Engineer: The target is a TolC family protein from Christiangramia: MKLKLILLSIFLCFCTDLSSQKKLNRPSGIVGIKSIDSIVAQSFDLYDLLFDYETRIKEGELLCPEDICEVEKIFLNSENIIQEAIAAKVHFKKKNVITRTQATIHLEKAKRAVYYSRTASEKILLAQNVNYE

The starting nanobody is: QVQLVESGGGLVRTGGSLRLSCAASGSLFGKFSVKWYRQAPGLQREWIATIFSINLVKYASSVEGRFTGSRENEETVYLYLNNLEPEDTAVYYCEVIDYEDVESYWGQGTQVTVSS

Computed backbone of the complex, before any changes:
Amino acid sequence: MKLKLILLSIFLCFCTDLSSQKKLNRPSGIVGIKSIDSIVAQSFDLYDLLFDYETRIKEGELLCPEDICEVEKIFLNSENIIQEAIAAKVHFKKKNVITRTQATIHLEKAKRAVYYSRTASEKILLAQNVNYE
Amino acid sequence: QVQLVESGGGLVRTGGSLRLSCAASGSLFGKFSVKWYRQAPGLQREWIATIFSINLVKYASSVEGRFTGSRENEETVYLYLNNLEPEDTAVYYCEVIDYEDVESYWGQGTQVTVSS
């Protein structure tokens, strides 16, 4: 009895690991601070483009040179967005507690999306380079 | 925290060459891009090159063709300065951006002086 419950619990843990591969979700709504909302939009627009490329690769598609050029743009844009986010951090200090909390949450989600986009695009690009001499 | 140390600056004659290095403590596995800047006395800091982790290097037009950036390993990058001119006299800085933590790290700078 107890051993069967332990084995079932182990199987349920493995099933929850699959859910950790879900697509990152764009925050609902906007904060109302132009610089923050722009960074969030750019971050998730970039992430959505990359997610489409990763899905195509997972389904067995070979990317053409035009696609690789677009993935390089995703990588470069991810670095630019992070620099904009660094510059924007100071612009909501004077807002009320609710707005500051929303801005922090939205920026953290944007940072996750941009970091993922940079890391995944880098991996794709380095894999394409490894075979050239 | 990541700490950066620039080195390789010095005094050189017009037409000479130098190799600058940027070494990062705590930089792991080559995940960061490295940016080079310079600042001459009384001028604004000028971006001059970015060495990306994807084996791509971009240069400012003022130095393109004369300067070459390369990544030595996960903790060290080089900037080769060739055909130096007196106008290249400046303190040279490297910057690393930690894209995971959204932080910027700078070195203390290394002086490059080009004599006529």
């Amino acid at each position: 009895m107890k051993l069967k419950l332990i084995l079932l619990s182990i199987f349920l843990c493995f099933c929850t690991d699959l859910s950790s591969q879900k697509k990152l979700n764009r925050p609902s709504g906007i904060v109302g601070i132009k610089s923050i909302d722009s960074i969030v939009a750019q971050s998730f627009d970039l992430y959505d483009l990359l997610f489409d490329y990763e899905t195509r690769i997972k389904e067995g598609e070979l990317l053409c040179p035009e696609d690789i050029c677009e993935v390089e743009k995703i990588f470069l844009n991810s670095e630019n967005i992070i620099q904009e986010a660094i510059a924007a951090k100071v612009h909501f200090k004077k807002k009320n507690v609710i707005t500051r909390t929303q801005a922090t949450i939205h920026l953290e989600k944007a940072k996750r999306a941009v970091y993922y986009s940079r890391t995944a695009s880098e991996k794709i690009l380095l894999a394409q380079n490894v075979n050239y001499e | 925290q990541v700490q950066l140390v620039e080195s390789g600056g010095g005094l050189v004659r017009t037409g000479g060459s130098l190799r600058l290095s940027c070494a990062a403590s705590g930089s792991l596995f080559g995940k960061f891009s490295v940016k080079w800047y310079r600042q001459a006395p009384g001028l604004q800091r000028e971006w001059i090159a970015t060495i990306f982790s994807i084996n791509l290097v971009k240069y400012a037009s003022s130095v393109e063709g004369r300067f070459t950036g390369s990544r030595e390993n996960e903790e060290t990058v080089y900037l080769y300065l060739n055909n130096l001119e007196p106008e290249d006299t400046a303190v040279y800085y490297c910057e690393v951006i930690d894209y995971e933590d959204v932080e910027s790290y700078w070195g203390q700078g290394t002086q490059v002086t080009v004599s006529s």

Analyst: Every structure and outcome discussed here is a prediction from a structural model, plausible but not confirmed by measurement.

Engineer: Numbering each chain sequentially, what happens to binding with Lys31→Arg in the binder's CDR1 and Phe52→Ser in CDR2?

Analyst: It likely goes down sharply, so the starting design remains the current lead. Lys31 makes a backbone hydrogen bond to target Arg118, and Phe52 rests against target Phe75, Leu76 and Glu79. The variant cannot be placed reliably, so its contacts are unknown. Serine is probably too small and polar to replace the ring, though Arg31 may share the blame.

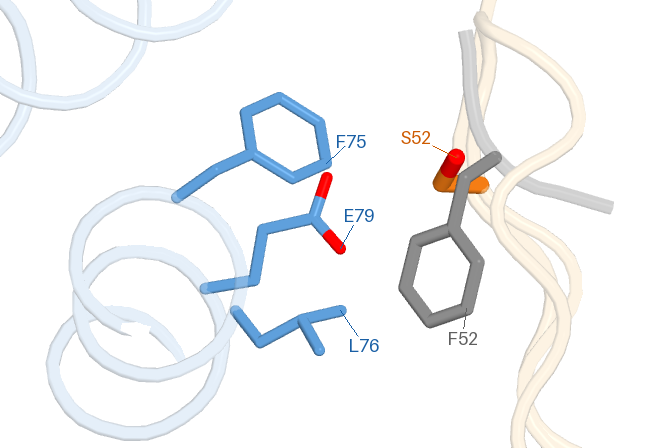
Phe52→Ser is shown with the old side chain gray, the new one orange, and target Phe75, Leu76 and Glu79 blue. Throughout, dashed lines are the polar contacts of just the one model drawn; the description keeps to bonds found in a majority of the models.

Engineer: Would you keep or drop a variant with Ser53→Thr in CDR2 and Tyr99→Phe in CDR3?

Analyst: Keep it; predicted binding improves, and it becomes the current lead. Thr53 adds a methyl group while preserving serine's hydrogen bonds to target Arg118 and Glu122. Phe99 gives up tyrosine's hydrogen bond to target Glu79 but still lies against that residue, Ile82 and Arg118. That bond appears dispensable, although either substitution could account for the gain.

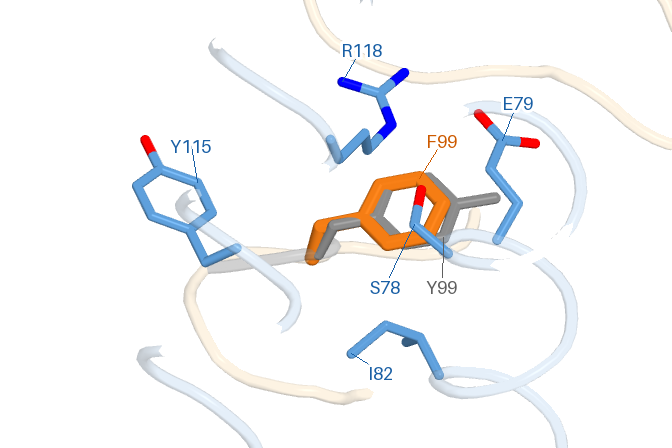
Tyr99→Phe is shown with target Glu79, Ile82, Tyr115 and Arg118.

Engineer: Is Lys31→Ser in CDR1 a gain, a loss or neutral for binding?

Analyst: Neutral, by prediction, so Lys31 stays. In the current lead it only grazes target Arg118, while Ser31 makes a backbone hydrogen bond to it. Such a bond needs no particular side chain, which may explain the indifference.

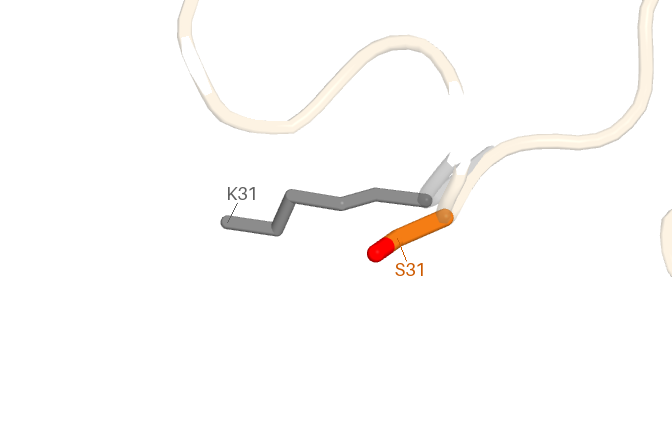
Lys31→Ser is shown with no target residue near enough to draw.

Engineer: With Ser33→Glu in CDR1 and Phe99→Tyr in CDR3, does the variant bind more tightly than the current lead?

Analyst: No, it is predicted to bind far less tightly, and neither substitution is kept. Ser33 hydrogen-bonds to target Glu79. Glu33 instead presses against that residue and forms a salt bridge with target Arg118, while binder Lys35 gains one with Glu79. Tyr99 retains the ring's contacts and adds target Tyr115. Crowding two carboxylates together may cost more than the salt bridges return, but this pairing cannot isolate that effect.

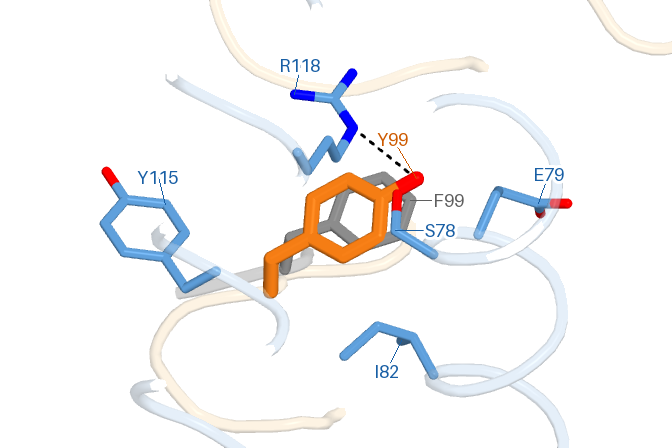
Phe99→Tyr is shown beside target Glu79, Ile82, Tyr115 and Arg118.

Engineer: What happens to binding with Phe52→Lys and Thr53→Arg, both in CDR2?

Analyst: It likely falls steeply, and the current lead stands. The model finds no trustworthy arrangement for this complex, so I can only reason from the old contacts. Lysine seems a poor match for hydrophobic target Phe75 and Leu76. Arginine, replacing a small hydrogen-bonding partner of target Arg118 and Glu122, could crowd the site and repel Arg118.

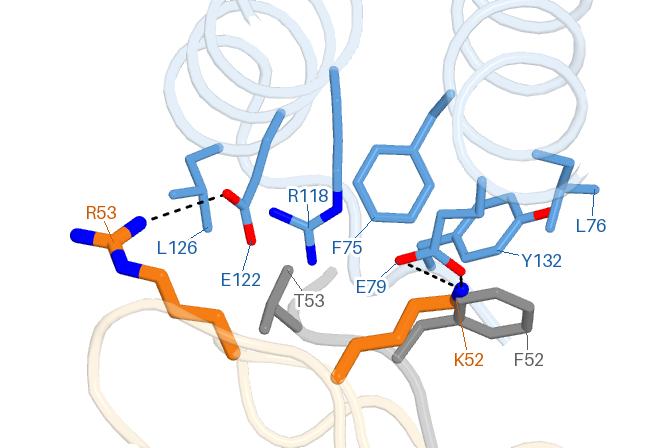
Phe52→Lys and Thr53→Arg are shown with target Phe75, Leu76, Glu79, Arg118 and Glu122.

Engineer: Would you keep or drop Val102→Ile in CDR3?

Analyst: Either way; expected binding hardly shifts, so Val102 stays. Valine touches target Ile82, Ile86 and Lys111 and has a backbone hydrogen bond to Lys89. Isoleucine trades Ile82 for Ala85 and loses that bond, while binder Phe99 loses contact with target Glu79. This patch seems to tolerate some reshuffling of aliphatic contacts.

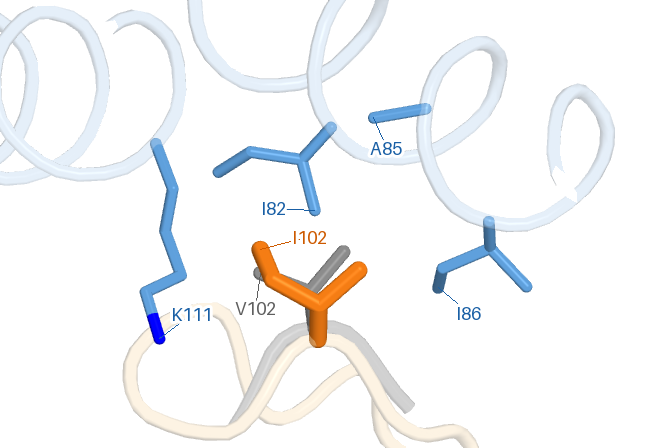
Val102→Ile is shown among target Ile82, Ala85, Ile86 and Lys111.

Engineer: How would you label Phe52→Tyr in CDR2 with Val102→Leu in CDR3: gain, loss or neutral?

Analyst: A predicted gain, and both join the current lead. Tyr52 covers target Phe75, Leu76 and Glu79, just as phenylalanine does. Leu102 keeps the backbone hydrogen bond to target Lys89 and the contact with Lys111, but here lacks valine's contacts with Ile82 and Ile86. These contacts don't explain the improvement or reveal which substitution supplies it.

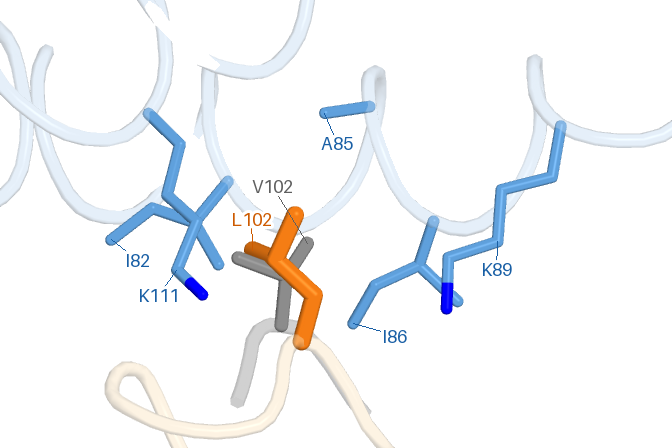
Val102→Leu is shown with target Ile82, Ala85, Ile86, Lys89 and Lys111.

Engineer: Does the Ile97→Asn variant, in CDR3, bind more tightly than the current lead?

Analyst: Yes, more tightly in the model, so Asn97 is carried forward. Ile97 leans on target Ile82, Gln83 and Ile86, whereas Asn97 meets only Ile86. The gain belongs to this substitution, though reduced contact offers no obvious reason for it. Perhaps a smaller, polar side chain sits more comfortably near Gln83.

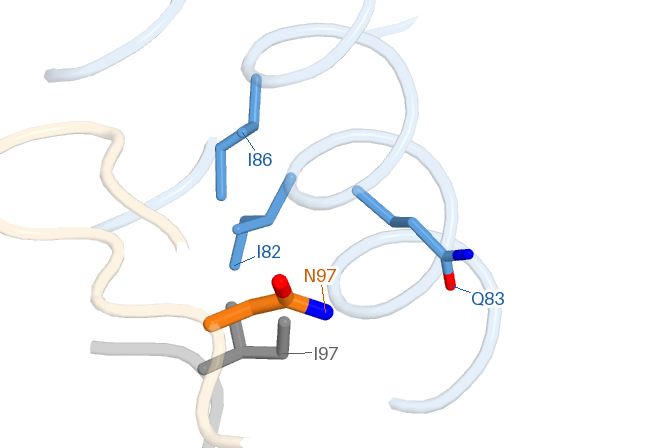
Ile97→Asn is shown beside target Ile82, Gln83 and Ile86.

Engineer: What happens to binding with Ser33→Gln in CDR1?

Analyst: It likely goes down, so Ser33 stays. Glutamine lies against target Phe75 and Glu79 but loses serine's hydrogen bond to Glu79. A new contact between binder Leu102 and target Lys89 does not rescue it. Both glutamate and glutamine forfeit that bond, suggesting that length matters at position 33 even without a charge.

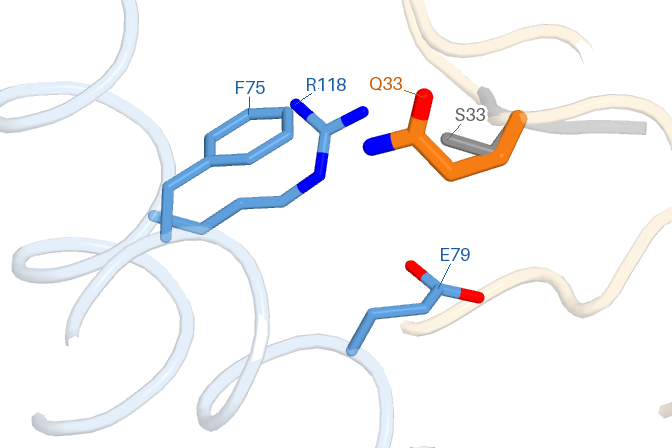
Ser33→Gln is shown with target Phe75, Glu79 and Arg118.

Engineer: Would you keep or drop Leu56→Val in CDR2 together with Phe99→Tyr in CDR3?

Analyst: Either way; computed binding is about the same, and the current lead is unchanged. Leu56 contacts target Leu76, while the shorter valine only brushes Glu72. Tyr99 stays against target Ile82, Tyr115 and Arg118 and adds a hydrogen bond to Arg118. The effects may cancel, or both may be small. Tyrosine's tolerance here also points toward Glu33 as the problem in their earlier pairing.

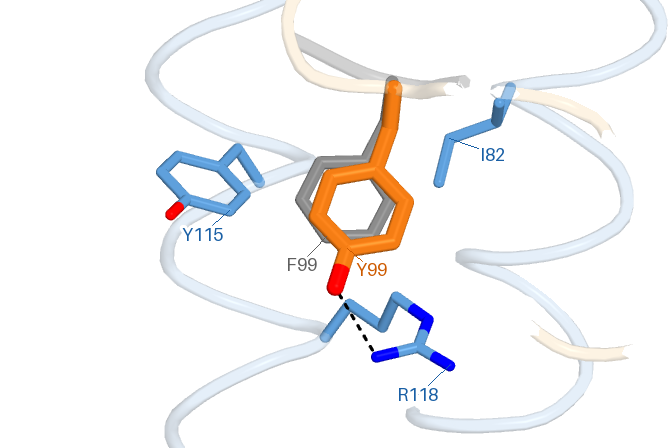
Phe99→Tyr is shown against target Ile82, Tyr115 and Arg118.

Engineer: Is Tyr52→Met in CDR2 with Leu102→Met in CDR3 a gain, a loss or neutral?

Analyst: A large predicted loss, so neither is kept. Met52 reaches target Phe75 and Leu76 but misses Glu79, which the ring covers. Met102 retains the backbone hydrogen bond to target Lys89 and contact with Ile86, exchanging Lys111 for contacts with Ala85 and Lys89. A flexible chain may be a poor replacement for a flat ring, though either methionine could contribute.

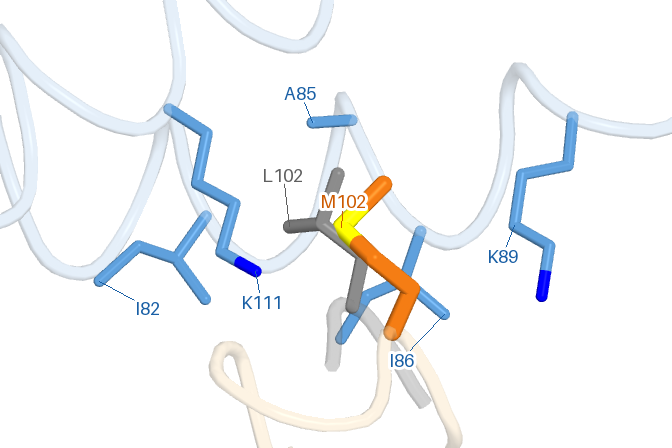
Leu102→Met is shown among target Ile82, Ala85, Ile86, Lys89 and Lys111.

Engineer: Does a variant with Asn97→Ser and Phe99→Leu, both in CDR3, bind more tightly than the current lead?

Analyst: No, about as tightly by prediction, so Asn97 and Phe99 stay. Ser97 swaps contact with target Ile86 for a hydrogen bond to Gln83. Leu99 holds on to target Ile82 and Tyr115 but leaves Arg118 for Lys111 and Val114. Binder Lys35 and Leu102 also gain contacts with target Gln83 and Lys89, respectively. The new interactions may offset those lost.

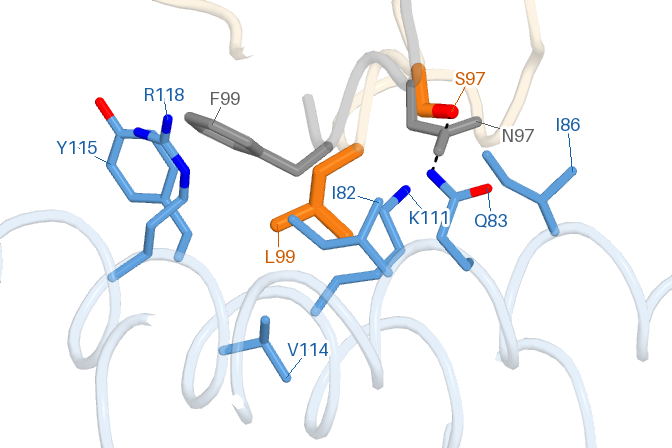
Asn97→Ser and Phe99→Leu are shown with target Ile82, Gln83, Ile86, Lys111, Val114, Tyr115 and Arg118.

Engineer: What happens to binding when Phe99→Leu comes with Leu102→Val in the same loop?

Analyst: It likely goes down, and the current lead stands. Leu99 touches target Ile82, Tyr115 and Arg118, as phenylalanine does. Val102 keeps leucine's partners and adds target Ala85, while binder Ser104 picks up target Ile86. The contacts leave the decline unexplained. Both side chains shrink and may fill the surface less well, but their effects aren't separated.

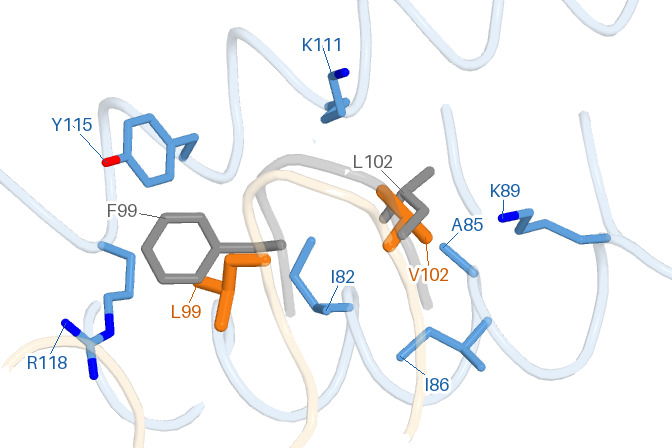
Phe99→Leu and Leu102→Val are shown with target Ile82, Ala85, Ile86, Lys89, Lys111, Tyr115 and Arg118.

Engineer: Would you keep or drop Tyr52→Ile with Asn55→His, both in CDR2?

Analyst: Drop it; modelled binding suffers badly. Ile52 retains target Phe75 and Leu76 but loses Glu79. Asn55 only skims target Leu126, whereas His55 settles against Asn129. Binder Thr53 loses its hydrogen bonds to target Arg118 and Glu122, merely resting against the latter, and binder Ile54 leaves target Phe75. Although binder Phe99 gains target Ala85 and Ala110, the pair appears to unsettle CDR2.

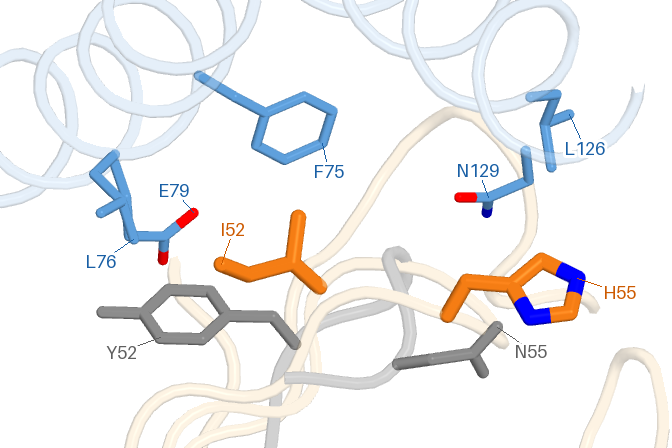
Tyr52→Ile and Asn55→His are shown with target Phe75, Leu76, Glu79, Leu126 and Asn129.

Engineer: How would you label Phe32→Val in CDR1 with Tyr52→Asn in CDR2: gain, loss or neutral?

Analyst: A large loss in predicted binding, so neither is adopted. Binder position 32 has only glancing contact with target Arg118 either way, while Asn52 keeps just Phe75 of the ring's target partners. Binder Thr53 again loses its hydrogen bonds, and binder Phe99 parts from Arg118. New contacts from binder Leu56, Asn97 and Phe99 to target Glu72, Gln83 and Ala85, respectively, don't compensate. The missing ring at 52 is a plausible cause, though Val32 could also reshape CDR1.

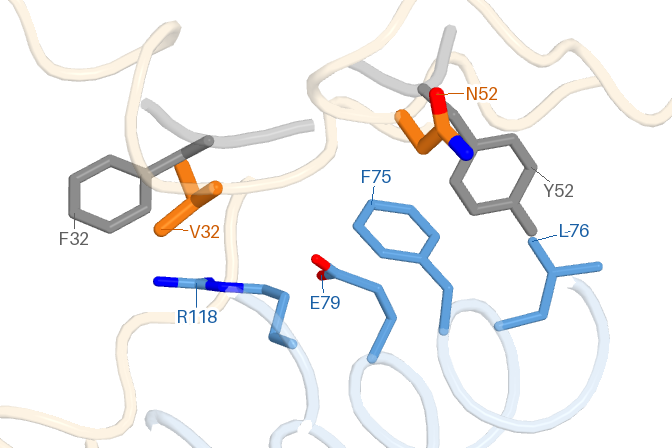
Phe32→Val and Tyr52→Asn are shown with target Phe75, Leu76, Glu79 and Arg118.

Engineer: Which design comes out best overall?

Analyst: The one carrying Phe52→Tyr, Ser53→Thr, Ile97→Asn, Tyr99→Phe and Val102→Leu. It is predicted to bind far better than the starting nanobody, with a confidently modelled interface.

Its sequence is: QVQLVESGGGLVRTGGSLRLSCAASGSLFGKFSVKWYRQAPGLQREWIATIYTINLVKYASSVEGRFTGSRENEETVYLYLNNLEPEDTAVYYCEVNDFEDLESYWGQGTQVTVSS

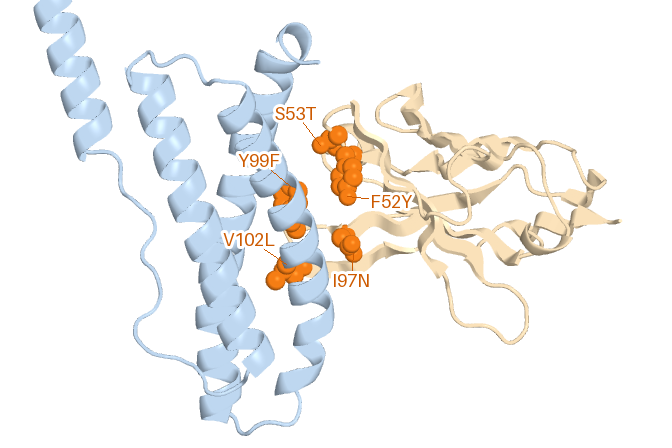
The whole final complex is shown with the target pale blue, the binder pale orange, and side chains that differ from the start as orange spheres.

Engineer: What does this target want from a binder?

Analyst: The predictions favor an aromatic ring at binder position 52, spanning Phe75, Leu76 and Glu79 on the target's helical surface. They also favor small hydroxyl side chains nearby: Ser33 to bond with target Glu79, and Thr53 with target Arg118 and Glu122. Binder Ile54 and Leu56 add hydrophobic cover, and Lys35 hydrogen-bonds to target Gln83.

In CDR3, they favor asparagine over isoleucine at 97 and a large hydrophobic residue at 99, against target Ile82, Tyr115 and Arg118. A branched aliphatic residue such as leucine suits 102, beside target Ile86 and Lys111. Its backbone hydrogen bond and a salt bridge from binder Glu103 both engage target Lys89.

They argue against lengthening residue 33 to glutamine or glutamate and, above all, against removing the ring at 52. Every variant lacking that ring fares far worse in the model, although each also carries a second substitution.